# Mutating a minibinder against sulfur reduction protein DsrE

The target is the sulfur reduction protein DsrE from Desulfobacterales.

Target sequence: MKKVAFLVQTKDELWEGMRSSLGLVIENNYVTMVVLDQEVEMTDEYKENLEWFVDMEGEFYSNVPANVEKHGFQPITIGELGEKLKEMDTIVPF

Starting binder: SRQAEIIMYRKKLRSLMKQLLDHLIANGSPEADKLEELMDSIDFEKATYADAKKIKKEVQKMDVDEKGDEIIRSIGRTILQLLKALKNQ

Here is the predicted structure of the unmutated complex.
């Protein structure tokens, strides 16, 4: 079991980041997914996978207020993210 | 049918939890008592959405060897199947 952070920094990789994060949380890992600096457009499929991810104990953050307000991301600052990343076994940028 | 899937996944979940418990007991793990207490708190024949989430939360905290981890991964897959079946009910 590992602590894994996924950092999604590009719109093109949002979907792949979500699917990979869900797969890891199912496979007995602590997973934190963070969407940085990008507003997301939610498809129904992405929203459904996010619900499963959270129900399987995944954590989901953004530093973009629109994502927090529109899509239920937890807010996080860059400083808070820096502290959380120190706890991670693996950091995967997308 | 949805009801048949729910019954099947509840049974599979109980079976996997029992496999994990037997493994922990065989290894003399202190986690065995915690797992037994968790299992006693759940009516598996009527396990709810909240019960499934509780199991996921508690089993991922357990300190286990490779075999235990494999069983926990199987539990996780079964939990997701059960959550999906219960949501579609």
């Amino acid at each position: 079991m590992k602590k894994v952070a996924f950092l999604v920094q590009t719109k093109d990789e949002l979907w792949e980041g979500m699917r990979s994060s869900l797969g890891l949380v199912i496979e007995n890992n602590y997973v934190t997914m963070v969407v940085l600096d990008q507003e997301v457009e939610m498809t129904d499929e992405y929203k459904e996978n996010l619900e499963w991810f959270v129900d399987m104990e995944g954590e989901f953050y953004s530093n973009v207020p629109a994502n927090v307000e529109k899509h239920g991301f937890q807010p996080i600052t860059i400083g808070e993210l820096g502290e959380k990343l120190k706890e991670m076994d693996t950091i995967v940028p997308f | 049918s949805r009801q048949a899937e729910i019954i099947m996944y509840r049974k599979k979940l109980r079976s996997l939890m029992k496999q994990l418990l037997d493994h922990l007991i065989a290894n003399g793990s202190p986690e065995a008592d915690k797992l037994e207490e968790l299992m006693d708190s759940i009516d598996f024949e009527k396990a709810t959405y909240a019960d499934a989430k509780k199991i996921k939360k508690e089993v991922q905290k357990m300190d286990v060897d490779e075999k235990g981890d494999e069983i926990i991964r199987s539990i996780g897959r079964t939990i997701l199947q059960l959550l999906k079946a219960l949501k579609n009910q």

All structures here are computed, and every statement about binding is a prediction from a modelled interface, not a measurement.

## Q60M

Q60M makes the modelled interaction much weaker than in the starting design, our first reference. Binder Q60, on helix 3, lies against target Y30 and E57. Methionine has a similar length but lacks the polar amide, which may suit these neighbors better. The mutant cannot be placed reliably on the target, so its contacts are unknown.

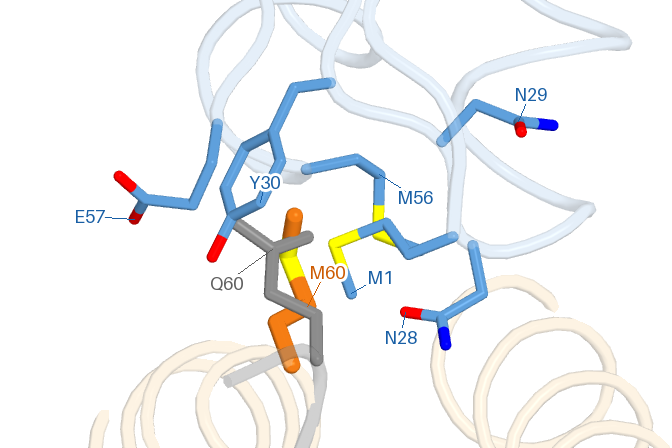
Q60M near target Y30 and E57, with the old side chain in gray, the new one in orange and target residues in blue. Here and below, any dashes link polar atoms that lie close in one sampled model; some don't hold up in repeat predictions, and the text doesn't count them.

## K57L

K57L is expected to reduce affinity sharply. The original helix 3 lysine rests against target E57, and the leucine mutant has no dependable pose. A positive side chain is plausibly a better neighbor for that glutamate than a hydrocarbon, even though no salt bridge is modelled.

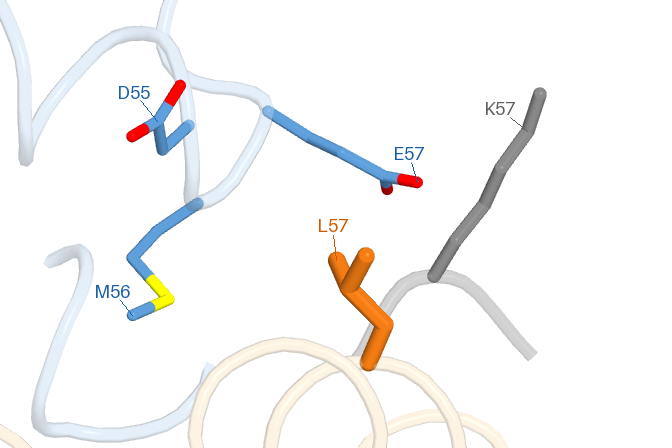
K57L beside target D55, M56 and E57.

## K53R+D69E

With K53R+D69E, predicted affinity is about unchanged, and the reference stays. On helix 3, R53 retains the lysine's packing and salt bridge with target D55, adding a hydrogen bond to the D55 backbone and a salt bridge to target E57. On helix 4, E69 hydrogen-bonds to target N28 just as D69 does. These charge-preserving mutations are tolerated together, but the extra contacts bring no net gain.

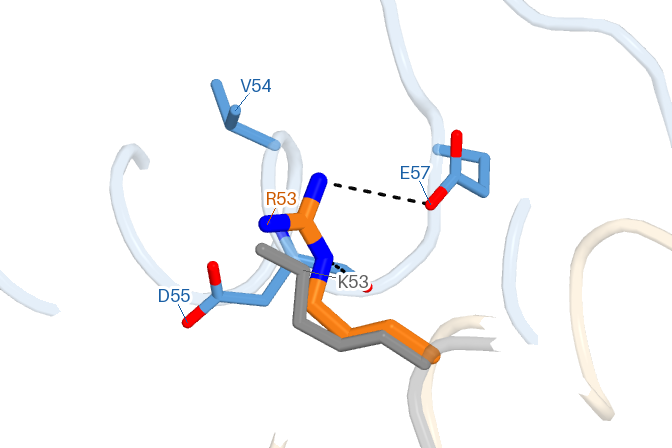
K53R beside target V54, D55 and E57.

## R2V

R2V is computed to be favorable, and this mutant becomes the reference. Position 2 is on binder helix 1, where neither arginine nor valine makes lasting contact with the target. The contacts do not explain the gain.

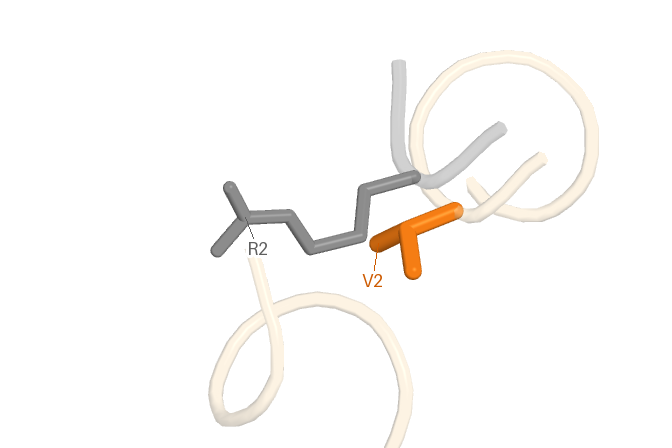
R2V, with no target residue close enough to draw.

## Q60M on the R2V background

Added to R2V, Q60M is again predicted to destabilize the complex severely. In this reference, Q60 makes a backbone hydrogen bond to target Y30 and packs against Y30 and E57. The methionine version has no convincing placement, so R2V does not rescue it.

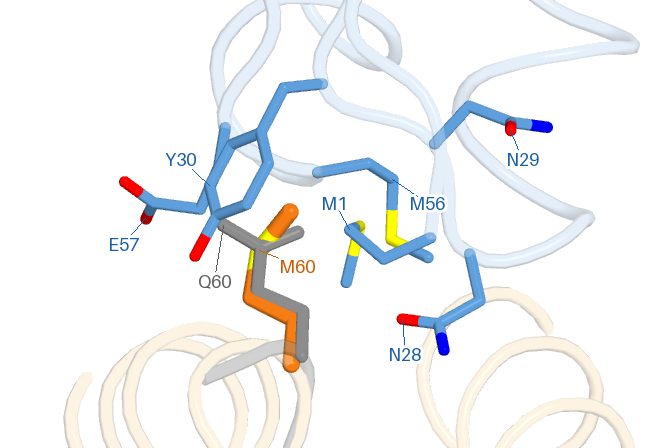
Q60M among target N28, Y30, M56 and E57.

## K57Y

The modelled interaction gets far weaker with K57Y. It replaces the lysine lying against target E57 with a bulky, neutral ring, and the binding geometry becomes uncertain. Leucine and tyrosine both remove a positive charge and a flexible chain, either of which could matter here.

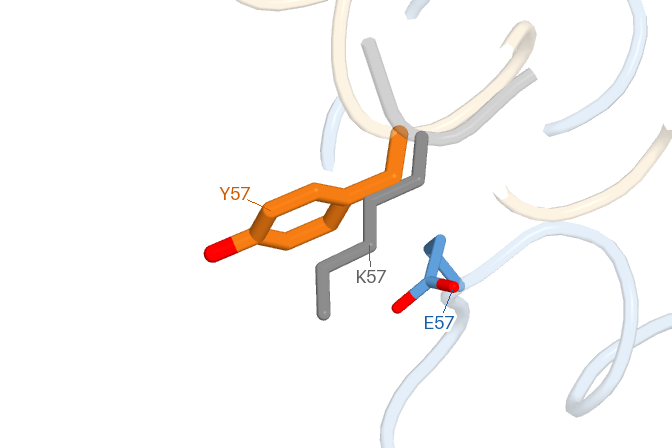
K57Y next to target E57.

## L83Y

L83Y is computed to be highly unfavorable. Binder L83, on helix 4, only grazes target D55 and M56, which might suggest room for something larger. Yet the tyrosine mutant has no reliable pose, perhaps because a rigid ring does not fit that space.

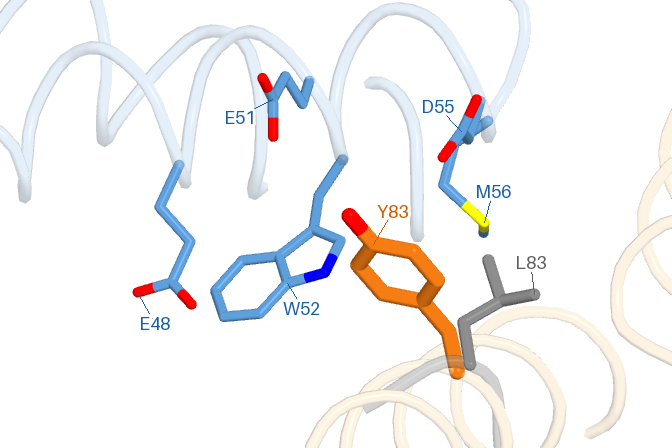
L83Y overlaid on the reference pose, near target W52, D55 and M56.

## Q60E+R73Q

A large loss of affinity is predicted for Q60E+R73Q. In the reference, Q60 touches target Y30 and E57, while R73 on helix 4 forms a salt bridge with target E27. The mutations would put a negative charge near E57 and remove a positive one near E27. Both could hurt, but the pose is uncertain and their effects cannot be separated.

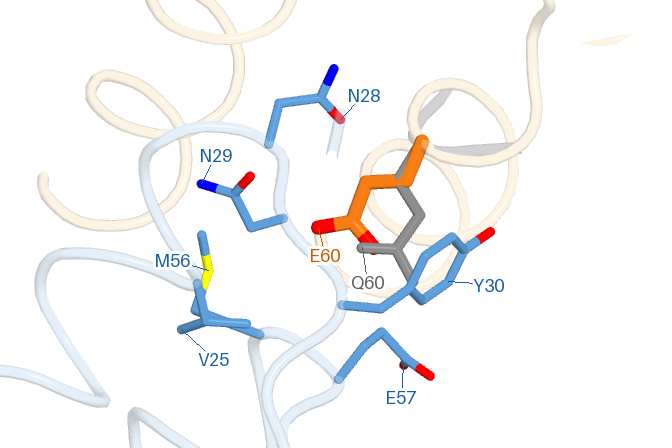
Q60E overlaid on the reference pose, near target N28, Y30 and E57.

## K56A

K56A greatly weakens the modelled interaction. Binder K56, on helix 3, hydrogen-bonds to the backbone of target V25 and M56 and also lies against M56. The mutant has no trustworthy pose, probably because alanine has neither the reach nor the side-chain donor for those contacts.

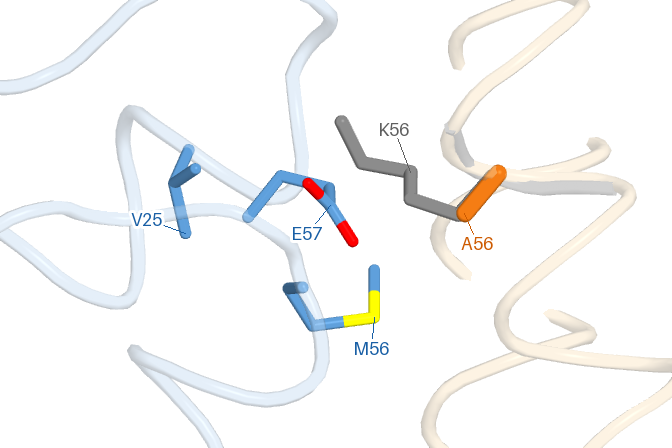
K56A superimposed on the reference pose, with target V25, M56 and E57.

## K84L

K84L is predicted to destabilize the complex markedly. The helix 4 lysine leans on target W52, whereas the leucine mutant cannot be positioned with confidence. A long, positive chain may suit the indole better than a short, branched one, so a contact with tryptophan need not call for more hydrophobicity.

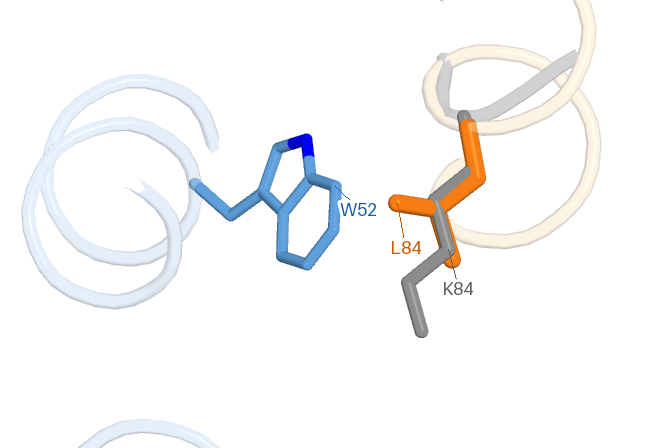
K84L overlaid on the reference pose, beside target W52.

## K56A+Q60Y

The combination K56A+Q60Y is computed to be strongly unfavorable. It removes the lysine that reaches target V25 and M56 and enlarges the residue facing target Y30 and E57, leaving no credible pose. K56A alone already causes a large predicted loss, so this says little about tyrosine at position 60.

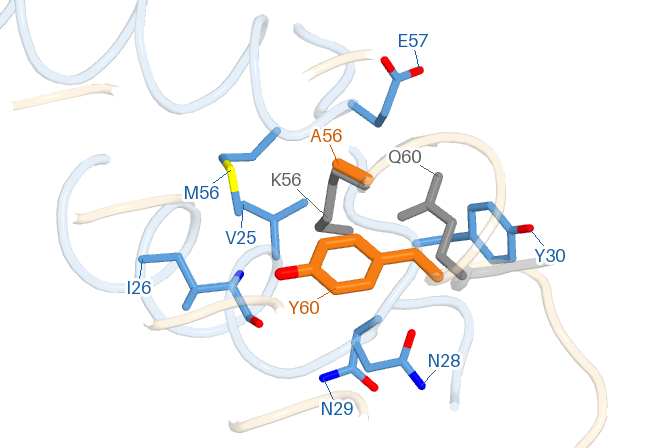
K56A+Q60Y overlaid on the reference pose, near target V25, Y30, M56 and E57.

## G76N

G76N is expected to enhance affinity, and it joins R2V in the reference. The helix 4 glycine hardly reaches target I26 and M56. Asparagine packs against I26 and hydrogen-bonds to its backbone, although binder K56 loses its bond to the backbone of target V25. The likely benefit is that a small polar side chain fills a gap while pairing with a main-chain group. Replacing glycine may also steady the helix.

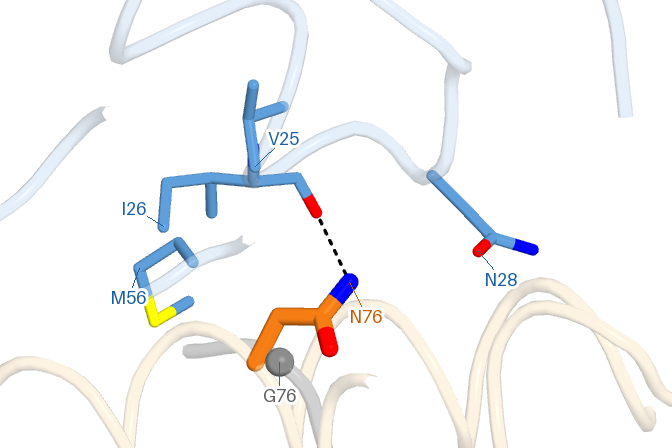
G76N among target V25, I26, N28 and M56.

## Q19K+Q60M

Q19K+Q60M leaves the modelled interaction much weaker. Position 19, on helix 1, has no persistent target contact before or after. M60 keeps the backbone hydrogen bond to target Y30 and the packing against target M1 and Y30, but trades target E57 for N28. Given its earlier results alone, Q60M is the likelier cause, possibly through the lost E57 contact.

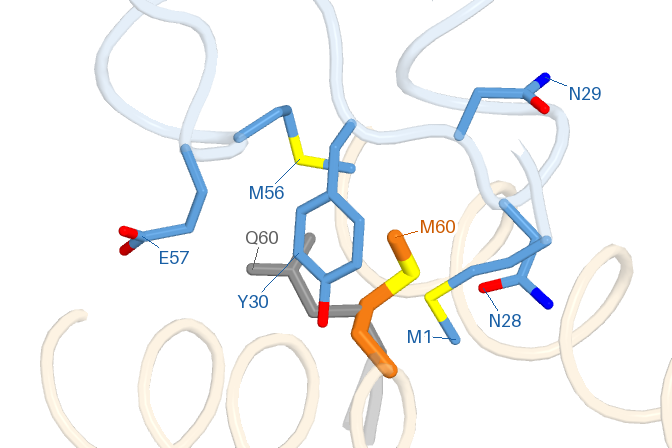
Q60M with target M1, N28, Y30 and E57.

## K67E+L83M

K67E+L83M is predicted to stabilize the complex, and both helix 4 mutations are carried forward with R2V and G76N. Position 67 makes no steady target contact with either side chain. M83 lies against target M56, as L83 does in the preceding reference, and binder L80 gains contact with M56 too. Flexible methionine may let this hydrophobic patch settle in a way tyrosine cannot, but neither mutation is tested alone, so neither can take the credit.

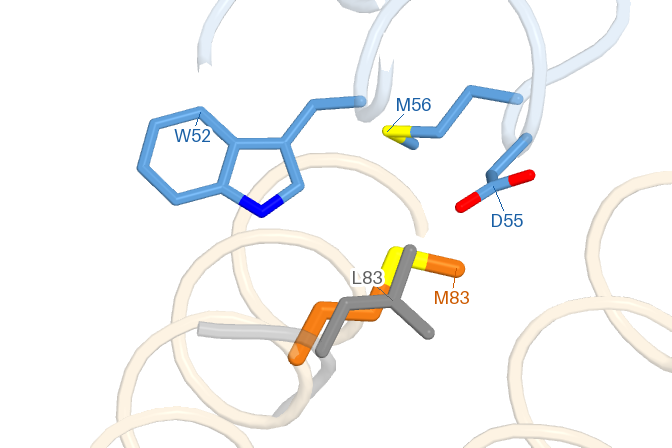
L83M beside target W52, D55 and M56.

## K56P

Predicted affinity drops steeply with K56P. Proline still touches target M56 but loses the lysine's hydrogen bond to its backbone. Helix 4 contacts also shift: L80 and M83 leave target M56, N76 picks it up, and M83 meets target W52. As with alanine, the missing donor is a plausible cause, and proline may also distort helix 3.

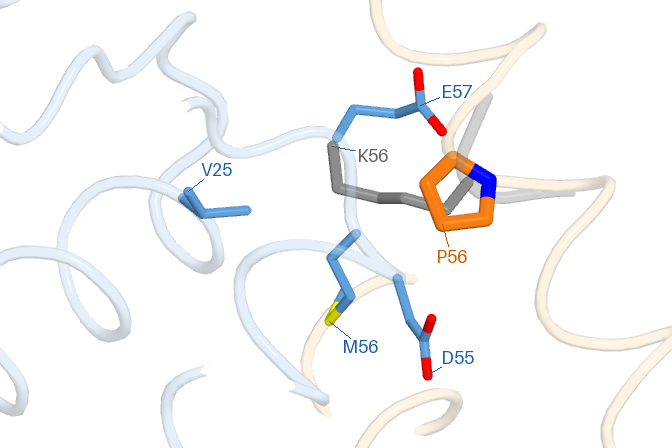
K56P near target V25, D55, M56 and E57.

## R73K+L80N

R73K+L80N is computed to be very unfavorable. In the reference, R73 forms a salt bridge with target E27, and L80 sits against target I26, W52 and M56. Lysine preserves the charge, whereas asparagine would bring a polar amide into a hydrophobic patch. That makes L80N the stronger suspect, though there is no reliable pose or single mutant to confirm it.

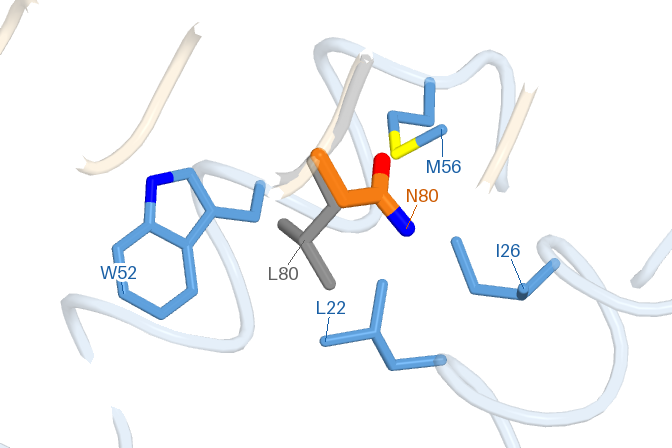
L80N overlaid on the reference pose, among target L22, I26, W52 and M56.

## K56W+Q60R

K56W+Q60R is expected to reduce affinity substantially. The reference lysine bonds to the backbone of target M56, and the glutamine fits against target Y30 and E57. Both replacements are larger and could crowd these sites, and tryptophan also removes the lysine's charged tip. The mutant's placement is unresolved, as is each mutation's share of the loss.

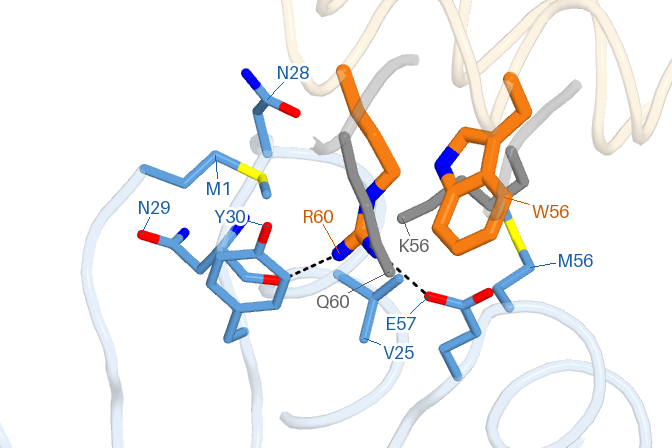
K56W+Q60R near target V25, Y30, M56 and E57.

## N76Y

With N76Y, the modelled interaction becomes far weaker. N76 packs against target I26 and bonds to its backbone, while the tyrosine mutant finds no well-defined pose. Since asparagine does better than both glycine and tyrosine, the site seems to have room for a small polar group but not a large ring.

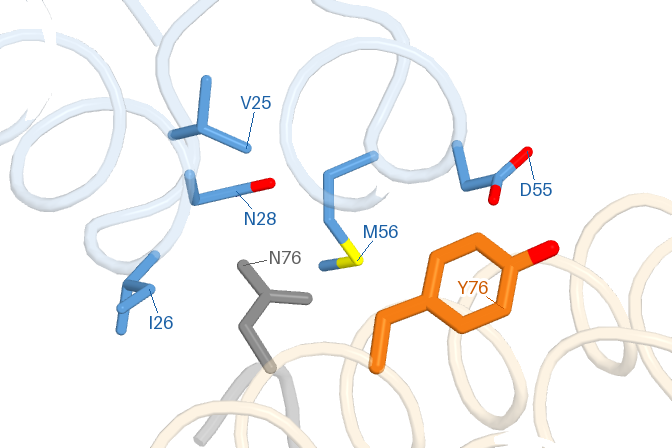
N76Y among target V25, I26, N28 and M56.

## N76Y+K87P

N76Y+K87P is predicted to destabilize the complex heavily. Besides replacing the asparagine at target I26, it removes the lysine near the end of helix 4 that forms salt bridges with target E48 and E51. No dependable pose emerges. N76Y alone is enough for a large predicted loss, so the cost of K87P is unknown.

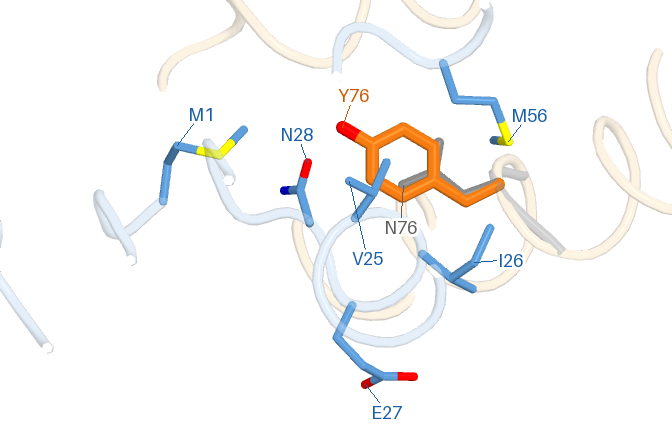
N76Y superimposed on the reference pose, near target I26, E27, N28 and M56.

## The final design and what this target wants

The best design is R2V+K67E+G76N+L83M. Its interface is modelled with confidence, and its predicted interaction is much stronger than that of the starting binder.

Final binder: SVQAEIIMYRKKLRSLMKQLLDHLIANGSPEADKLEELMDSIDFEKATYADAKKIKKEVQKMDVDEEGDEIIRSINRTILQLMKALKNQ

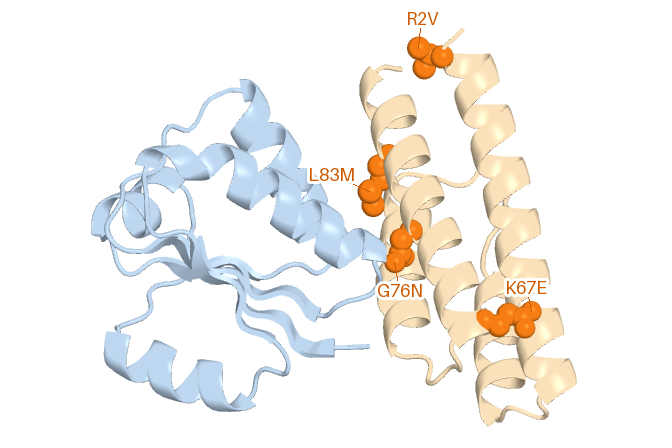
The final complex, with the target in pale blue, the binder in pale orange and side chains that differ from the start as orange spheres.

The predictions favor a binder that covers target I26, W52 and M56 with aliphatic side chains from helix 4, here I79, L80 and M83. Beside them, they favor a small polar residue, N76, that reaches the backbone of target I26. The support for M83 is shared with E67, and the benefit of V2 has no explanation in the contacts.

Around this patch, the predictions favor keeping long polar or positive side chains: K56 for the backbone of target M56, K57 beside target E57, Q60 against target Y30 and E57, and K84 on target W52. Binder K53, R73 and K87 form modelled salt bridges with target D55, E27 and E48/E51, respectively, though none is tested alone. Binder Y49 and D69 add hydrogen bonds to target D55 and N28, and the conservative pair K53R+D69E is tolerated.

The clearest things to avoid, by these predictions, are tyrosine at binder positions 76 and 83, alanine or proline at 56, leucine or tyrosine at 57, methionine at 60 and leucine at 84. Paired mutations also argue, less directly, against a polar residue at 80 or a charged one at 60.